The target is molybdopterin-guanine dinucleotide biosynthesis protein B from Desulfobacca acetoxidans.

Target sequence: MTESPEYYGNMDCSGGLSRLKAVAVVGPSNCGKTELICRLLKLYNQQGLRVAAVKHSHKAIEVDRAGKDTWRFRQAGAQAVALATRGMLQITQVCRDDPPVATVLAALPSDLDFVLIEGYKSSLLPKLVFLPSEEILSYLPEYSSIIAFISGVVVDTPLPLFSREQVPEIGAFILRWLNLKWPV

Starting minibinder sequence: NSAEEKLQILKNQLRKYAKEMEYDFEDVFQAFQRISGRSEAETKQFVAGKSAKQVDWVHVEFIRDLQNQ

In silico complex, binder last:
Amino acid sequence: MTESPEYYGNMDCSGGLSRLKAVAVVGPSNCGKTELICRLLKLYNQQGLRVAAVKHSHKAIEVDRAGKDTWRFRQAGAQAVALATRGMLQITQVCRDDPPVATVLAALPSDLDFVLIEGYKSSLLPKLVFLPSEEILSYLPEYSSIIAFISGVVVDTPLPLFSREQVPEIGAFILRWLNLKWPV
Amino acid sequence: NSAEEKLQILKNQLRKYAKEMEYDFEDVFQAFQRISGRSEAETKQFVAGKSAKQVDWVHVEFIRDLQNQ
């Protein structure tokens, strides 16, 4: 080793690229994506891992309850609002358009082990893809970077194949993909 | 599927990744070369013998390896 690295803000050994680890779960509506992510979050939290979850929707969704002070601030024109309370921080930001995944990841806490993403199906982030039935061929052209399938049926694939009930196995696979270990 | 066509497929995937992560493409491609240990010319030779499906997997492994730096 000839020289030690020097810290210059955004300069690091990755060439300025983010190191936040993320895996997406994608599939058709009502296939069990949210339920699986919730089960994984429970498993990871019980093991002491710090995991965030992201949900991507193309719909314009009201994200704050009408009549709350923060909702009123947004209606009055605030470009961002926050509710800070004991043990909780809620932040809402106005975005020009559908936020790219980079915007969302940049807004997350810096002390996460990794992120589970529901959606962003066109992203190149690694994805577990739900195949809820015989519809496998109709979904494959929509997805890139497929690393595993979650299916209720046997599928001929070189990729890992799980049933959605195999939560410990899926959880372990994601950690191995991300080069993470179960905490002691 | 010429070797150059396969190389351009891979580079277009890396351009798409760079755009979605708000990186400069040149930084992404330099990281790809560093992490894979292949220059652009070596990458072209590497993908020349691969199927289109195998070329698609090359970027997946890069994203994994980048995240694991």
């Amino acid at each position: 080793m000839t020289e030690s690295p020097e810290y210059y803000g955004n300069m690091d050994c990755s060439g300025g690229l983010s190191r936040l680890k993320a895996v997406a779960v994608v599939g058709p509506s009502n296939c069990g994506k949210t339920e699986l992510i919730c089960r994984l979050l429970k498993l990871y939290n019980q093991q002491g891992l710090r995991v965030a979850a992201v949900k991507h929707s193309h719909k314009a969704i009201e994200v704050d309850r009408a009549g709350k002070d923060t909702w009123r601030f947004r209606q009055a024109g605030a470009q961002a609002v926050a509710l800070a309370t004991r043990g909780m921080l809620q932040i809402t930001q106005v975005c020009r358009d559908d936020p790219p995944v980079a915007t969302v990841l940049a807004a997350l806490p810096s002390d996460l082990d990794f992120v589970l993403i529901e959606g962003y199906k066109s992203s190149l982030l690694p994805k577990l893809v739900f195949l809820p039935s015989e519809e496998i061929l109709s979904y494959l052209p929509e997805y890139s970077s497929i690393i595993a399938f979650i299916s209720g049926v046997v599928v001929d694939t070189p990729l890992p194949l799980f049933s959605r009930e195999q939560v410990p196995e899926i959880g372990a696979f994601i950690l191995r993909w991300l080069n993470l270990k179960w905490p002691v | 599927n010429s070797a150059e066509e396969k190389l351009q497929i891979l580079k277009n995937q890396l351009r798409k990744y760079a755009k979605e992560m708000e990186y400069d493409f040149e930084d992404v491609f330099q990281a790809f070369q560093r992490i894979s240990g292949r220059s652009e010319a070596e990458t072209k030779q590497f993908v020349a013998g691969k199927s289109a499906k195998q070329v698609d997997w090359v970027h997946v492994e890069f994203i994994r390896d980048l995240q694991n730096q």

Every structure here, and every verdict on whether an edit helps, hurts or preserves binding, is computed rather than measured.

## Arg64→Lys

The binder's Arg64, in helix 4, rests against the target's Trp177. What happens with lysine in its place? Predicted binding is about the same. Lysine also lies against Trp177, which suggests that either long, basic side chain serves here. The parent sequence keeps arginine.

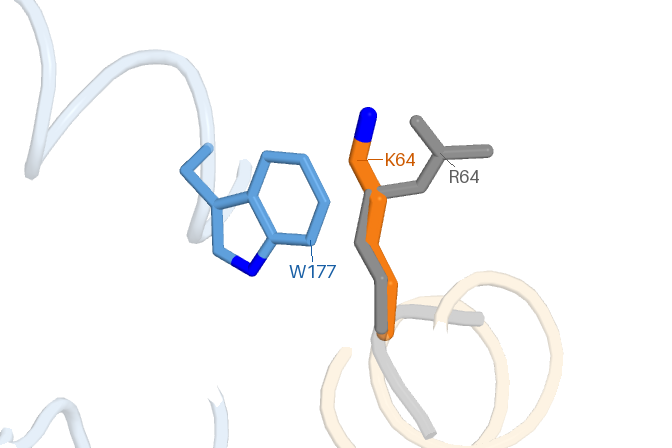
Arg64→Lys beside target Trp177, with the old side chain in gray, the new one in orange and target residues in blue. Only one of the repeated predictions is pictured each time, with dashes for its possible hydrogen bonds; a bond that most other predictions lack is treated as absent in the text.

## Trp57→Arg

Trp57, in binder helix 4, contacts the target's Ile147, Leu159 and Trp177. How does a charged arginine compare with this aromatic ring? Predicted affinity is higher, and the variant becomes the parent sequence. Arg57 trades those contacts for a hydrogen bond to the backbone of target Ile146. Elsewhere some contacts lapse, but binder Met21 and Tyr23 gain hydrogen bonds to target Arg19, so the benefit may partly reflect a shift in how the binder sits.

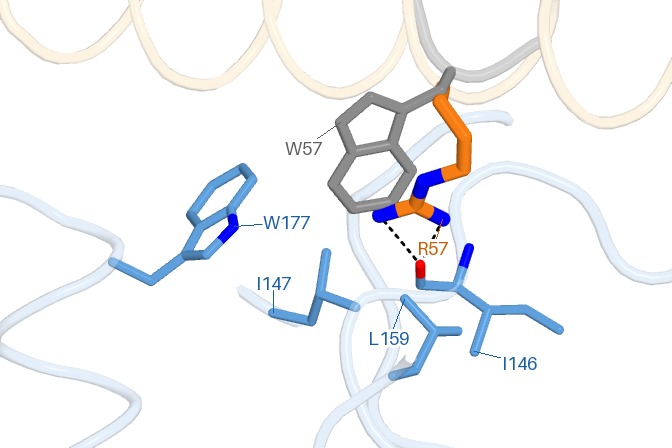
Trp57→Arg with target Ile146, Ile147, Leu159 and Trp177.

## Arg64→Trp

Binder Arg64 still leans on target Trp177. What if one tryptophan meets another? Computed binding goes down sharply. Trp64 keeps the contact and adds a hydrogen bond to Trp177's backbone, but the bonds from binder Tyr23 to target Arg19 and binder Asn68 to target Lys21 disappear. The bulky ring may fit only at a cost elsewhere.

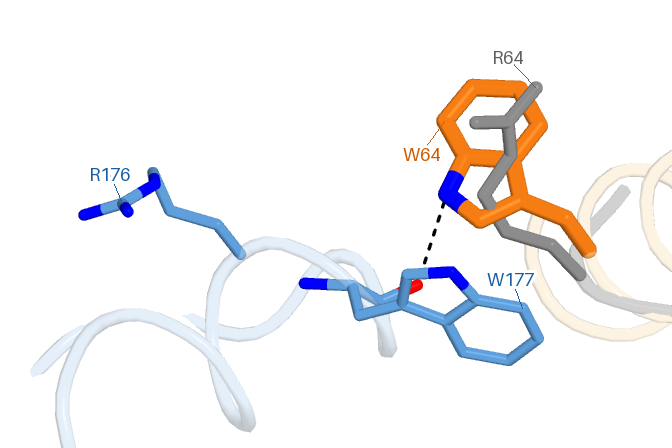
Arg64→Trp near target Arg176 and Trp177.

## Arg64→Lys alongside Arg57

Does swapping binder Arg64 for lysine, against target Trp177, matter now that the binder carries Arg57? This time the variant comes out behind in the prediction. Lysine still reaches Trp177, yet binder Met21 and Tyr23 let go of target Arg19. Those contacts arrived with Arg57, which may explain why the same edit now has a cost.

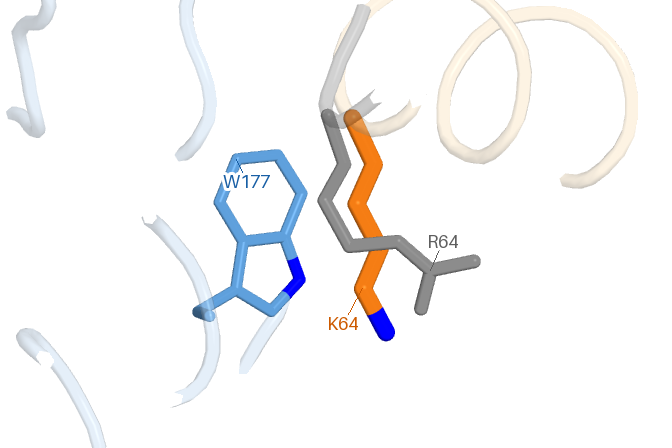
Arg64→Lys next to target Trp177.

## Lys16→Arg

In binder helix 1, Lys16 hydrogen-bonds to the backbone of target Ser122 and lies against target Leu124. What does arginine do here? Predicted affinity is essentially unchanged, and lysine stays. Arginine makes the same contacts, probably because it too offers a hydrogen-bond donor on a long stem.

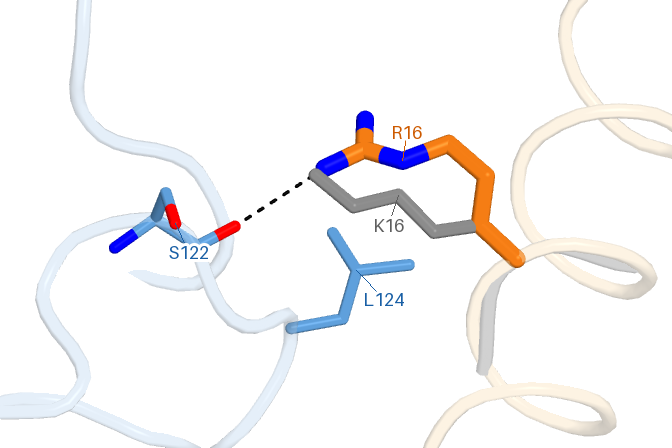
Lys16→Arg with target Ser122 and Leu124.

## Gln13→Asp

Gln13, also in binder helix 1, only grazes target Leu124. Does a shorter, acidic residue make a difference? Predicted binding is much weaker. Aspartate hardly reaches Leu124 either, and binder Met21 and Tyr23 lose their hydrogen bonds to target Arg19. A charge may be unwelcome beside leucine, and aspartate tends to destabilize helices.

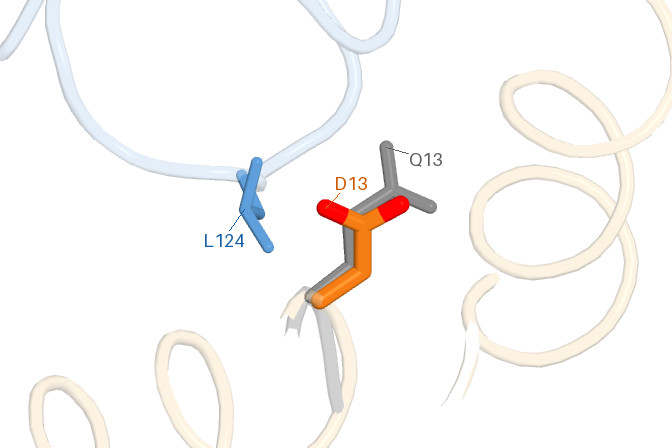
Gln13→Asp near target Leu124.

## Asp56→Tyr

Asp56, in binder helix 4, touches target Ser144 and hydrogen-bonds to the backbone of target Ser145. How does tyrosine fare? The variant is a poorer predicted binder. Tyr56 loses the bond and merely brushes Ser144, and contacts with target Arg19 fall away too. This serine-bearing loop seems to suit a small polar partner.

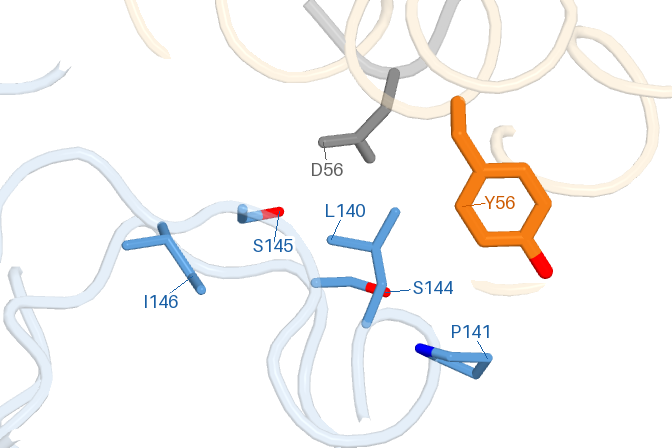
Asp56→Tyr among target Leu140, Pro141, Ser144, Ser145 and Ile146.

## Met21→Phe

Met21, in binder helix 1, lies against target Arg19 and bonds to it through its own backbone. What follows when phenylalanine replaces it? Predicted affinity is far lower. The ring finds target Ala102, Leu105 and Leu125 but leaves Arg19. Binder Lys16 loses its contacts, and binder Glu20 its backbone bond with Ala102. The rigid ring probably displaces this end of the helix.

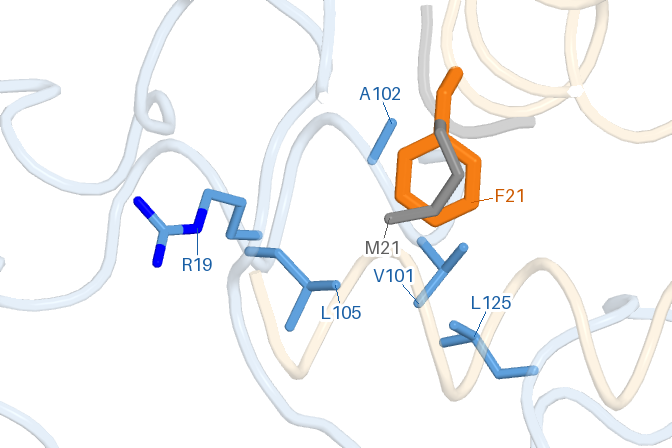
Met21→Phe with target Arg19, Val101, Ala102, Leu105 and Leu125.

## Val28→Leu

Val28, in binder helix 2, scarcely reaches target Leu17 in the parent sequence. What does leucine's extra carbon change? Computed binding goes up, and the edit is carried forward. Leu28 settles against Leu17, plausibly thanks to its longer reach. Nearby, the backbone of binder Glu22 gains a bond to target Arg19, while binder Tyr23 moves its hydrogen bond from Arg19's backbone to Leu17's.

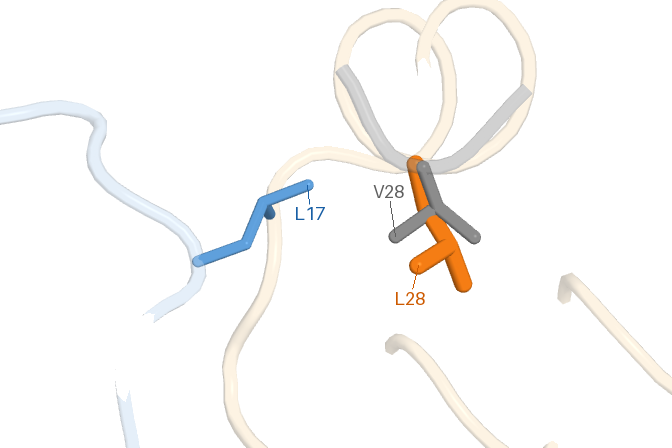
Val28→Leu beside target Leu17.

## Glu20→Tyr

Glu20, in binder helix 1, bonds backbone to backbone with target Ala102, touches target Ser123 and hydrogen-bonds to the backbone of target Leu124. How does tyrosine do in this setting? It comes out far behind in the prediction. The variant cannot be placed reliably on the target, so no new contacts explain the result. Possibly the ring cannot replace glutamate as a compact hydrogen-bond acceptor.

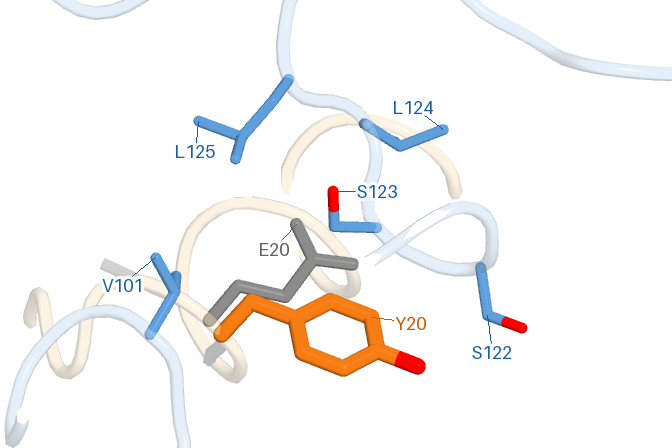
Glu20→Tyr with target Val101, Ser122, Ser123, Leu124 and Leu125.

## Gln13→Met

Binder Gln13 still only skims target Leu124. What about methionine there? Predicted binding is stronger, and Met13 joins the parent sequence. It rests against Leu124 with no other contacts changing. A flexible, nonpolar side chain likely suits this leucine, a reading that also fits aspartate's poor showing.

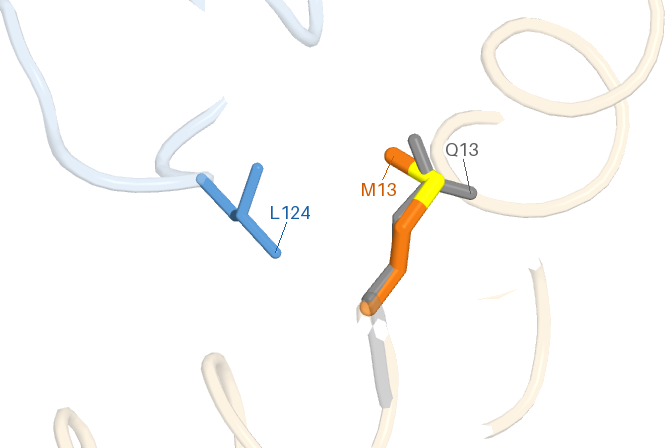
Gln13→Met next to target Leu124.

## Asp27→Leu

Asp27, in binder helix 2, makes glancing contact with target Leu17. What comes of making it leucine? Predicted affinity is lower. Leu27 only brushes target Gly15 and Leu17, while binder Met21 and Glu22 release target Arg19. The added hydrophobic surface apparently finds too little to cover.

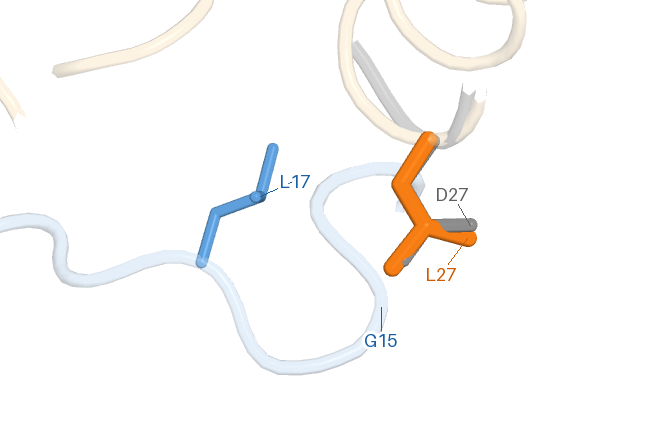
Asp27→Leu near target Gly15 and Leu17.

## Gln67→Leu

Gln67, in binder helix 4, sits against target Lys21 and hydrogen-bonds to the backbone of target Ala22. How does a nonpolar residue of similar size compare? The variant is a much poorer predicted binder. Leucine keeps the Lys21 contact, but its side chain cannot form the bond, and binder Met21 and Glu22 lose hold of target Arg19. Both losses probably contribute.

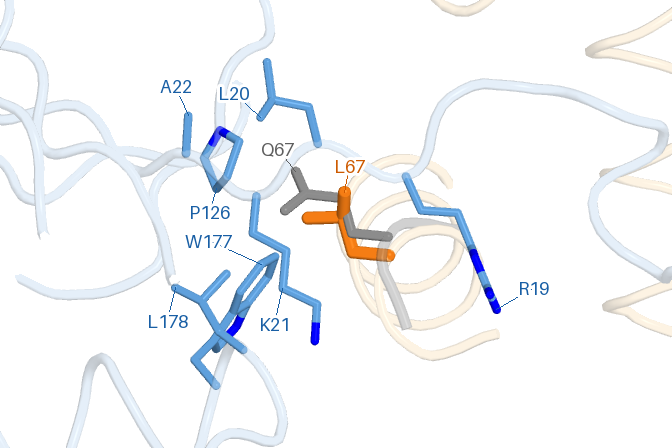
Gln67→Leu among target Arg19, Leu20, Lys21, Ala22, Pro126, Trp177 and Leu178.

## Tyr23→Met

Tyr23, in a binder loop, contacts target Leu17 and Arg19 and hydrogen-bonds to Leu17's backbone. What happens with methionine? Computed binding goes down. Met23 makes only faint contact with Leu17, and binder Met21 and Glu22 part from Arg19. Tyrosine may brace this whole stretch against the target.

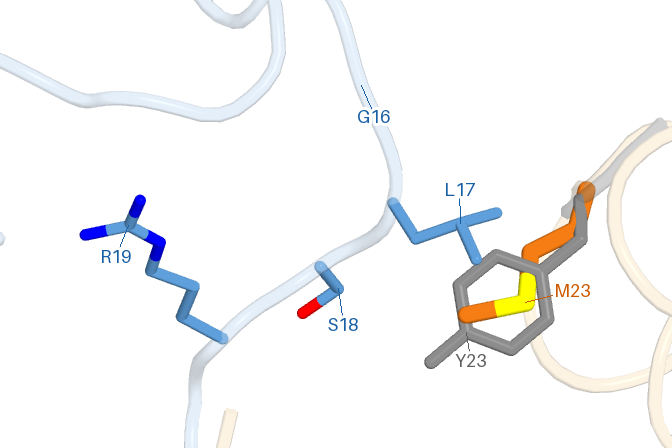
Tyr23→Met with target Gly16, Leu17, Ser18 and Arg19.

## Gln67→Ala

What if binder Gln67, with its contact to target Lys21 and its bond to target Ala22, is trimmed to alanine? Predicted binding is weaker. Ala67 still meets Lys21, but the bond is gone, and binder Ile63 leaves target Pro126. Leucine lacks the same bond, which points to a role for glutamine's amide. Alanine may cost less because the contacts with target Arg19 survive.

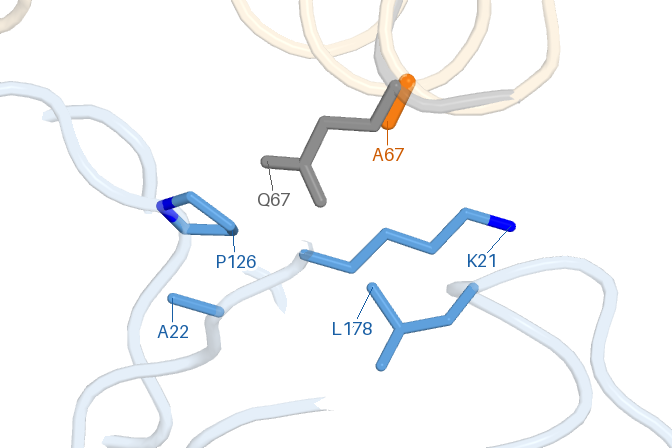
Gln67→Ala beside target Lys21, Ala22, Pro126 and Leu178.

## Arg34→Lys

Arg34, in binder helix 2, just skirts target Cys13. Does lysine change anything? The variant comes out about level in the prediction, and arginine stays. Lys34 has no lasting contact with the target, suggesting that this position contributes little directly.

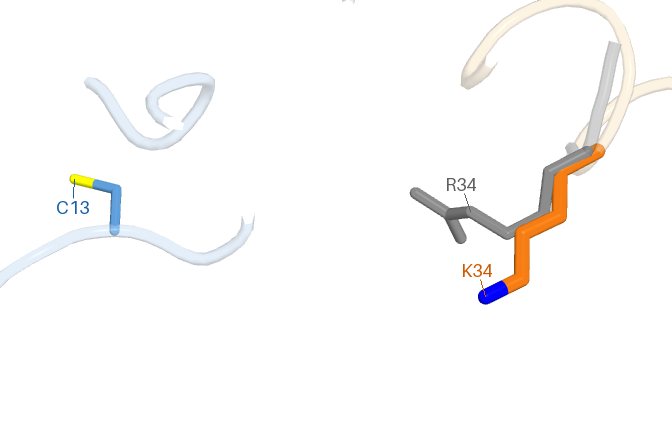
Arg34→Lys near target Cys13.

## Tyr23→Thr

Binder Tyr23 lies against target Leu17 and Arg19 and bonds to Leu17's backbone. How does threonine, which also carries a hydroxyl, perform? Predicted affinity is much lower. Thr23 touches Leu17 without the hydrogen bond, and binder residues 21 to 23 all lose Arg19. Taken with methionine, this suggests that the site favors a hydroxyl held out on a long aromatic side chain.

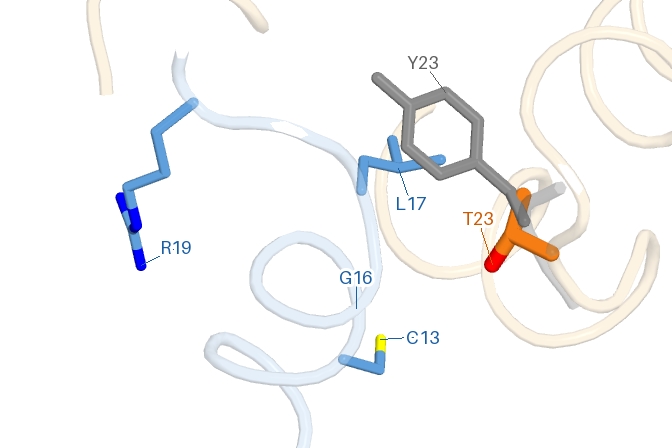
Tyr23→Thr with target Cys13, Gly16, Leu17 and Arg19.

## What the target wants

The best design overall is Gln13→Met/Val28→Leu/Trp57→Arg. Its predicted binding is far stronger than that of the starting design, and its interface is modelled with confidence.

Final sequence: NSAEEKLQILKNMLRKYAKEMEYDFEDLFQAFQRISGRSEAETKQFVAGKSAKQVDRVHVEFIRDLQNQ

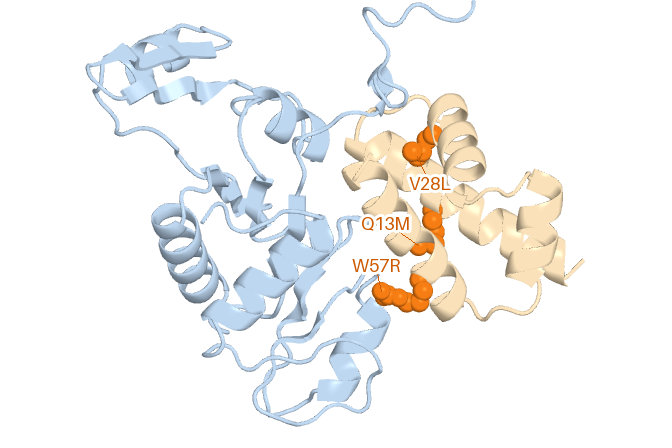
The final complex, with the target in pale blue, the binder in pale orange and the side chains that differ from the start as orange spheres.

The predictions favor nonpolar side chains that can reach the target's leucines: binder Met13, alongside Tyr17, at target Leu124, and binder Leu28 near target Leu17, although that last contact is not prominent in the final model. At binder position 57, they prefer arginine to tryptophan.

They also favor hydrogen bonds to the target's backbone, made by lysine or arginine at binder position 16, glutamate at 20, tyrosine at 23, aspartate at 56 and glutamine at 67. Binder Met21, Glu22 and Tyr23 hold target Arg19, a grip that loosens in many of the poorer predicted binders. With Arg57 present, arginine is the preferred residue at binder position 64, against target Trp177.

On the binder, the predictions argue against aromatic replacements at 20, 21, 56 and 64, aspartate at 13, leucine at 27, and side chains at 23 or 67 that give up the hydrogen bond to the target's backbone.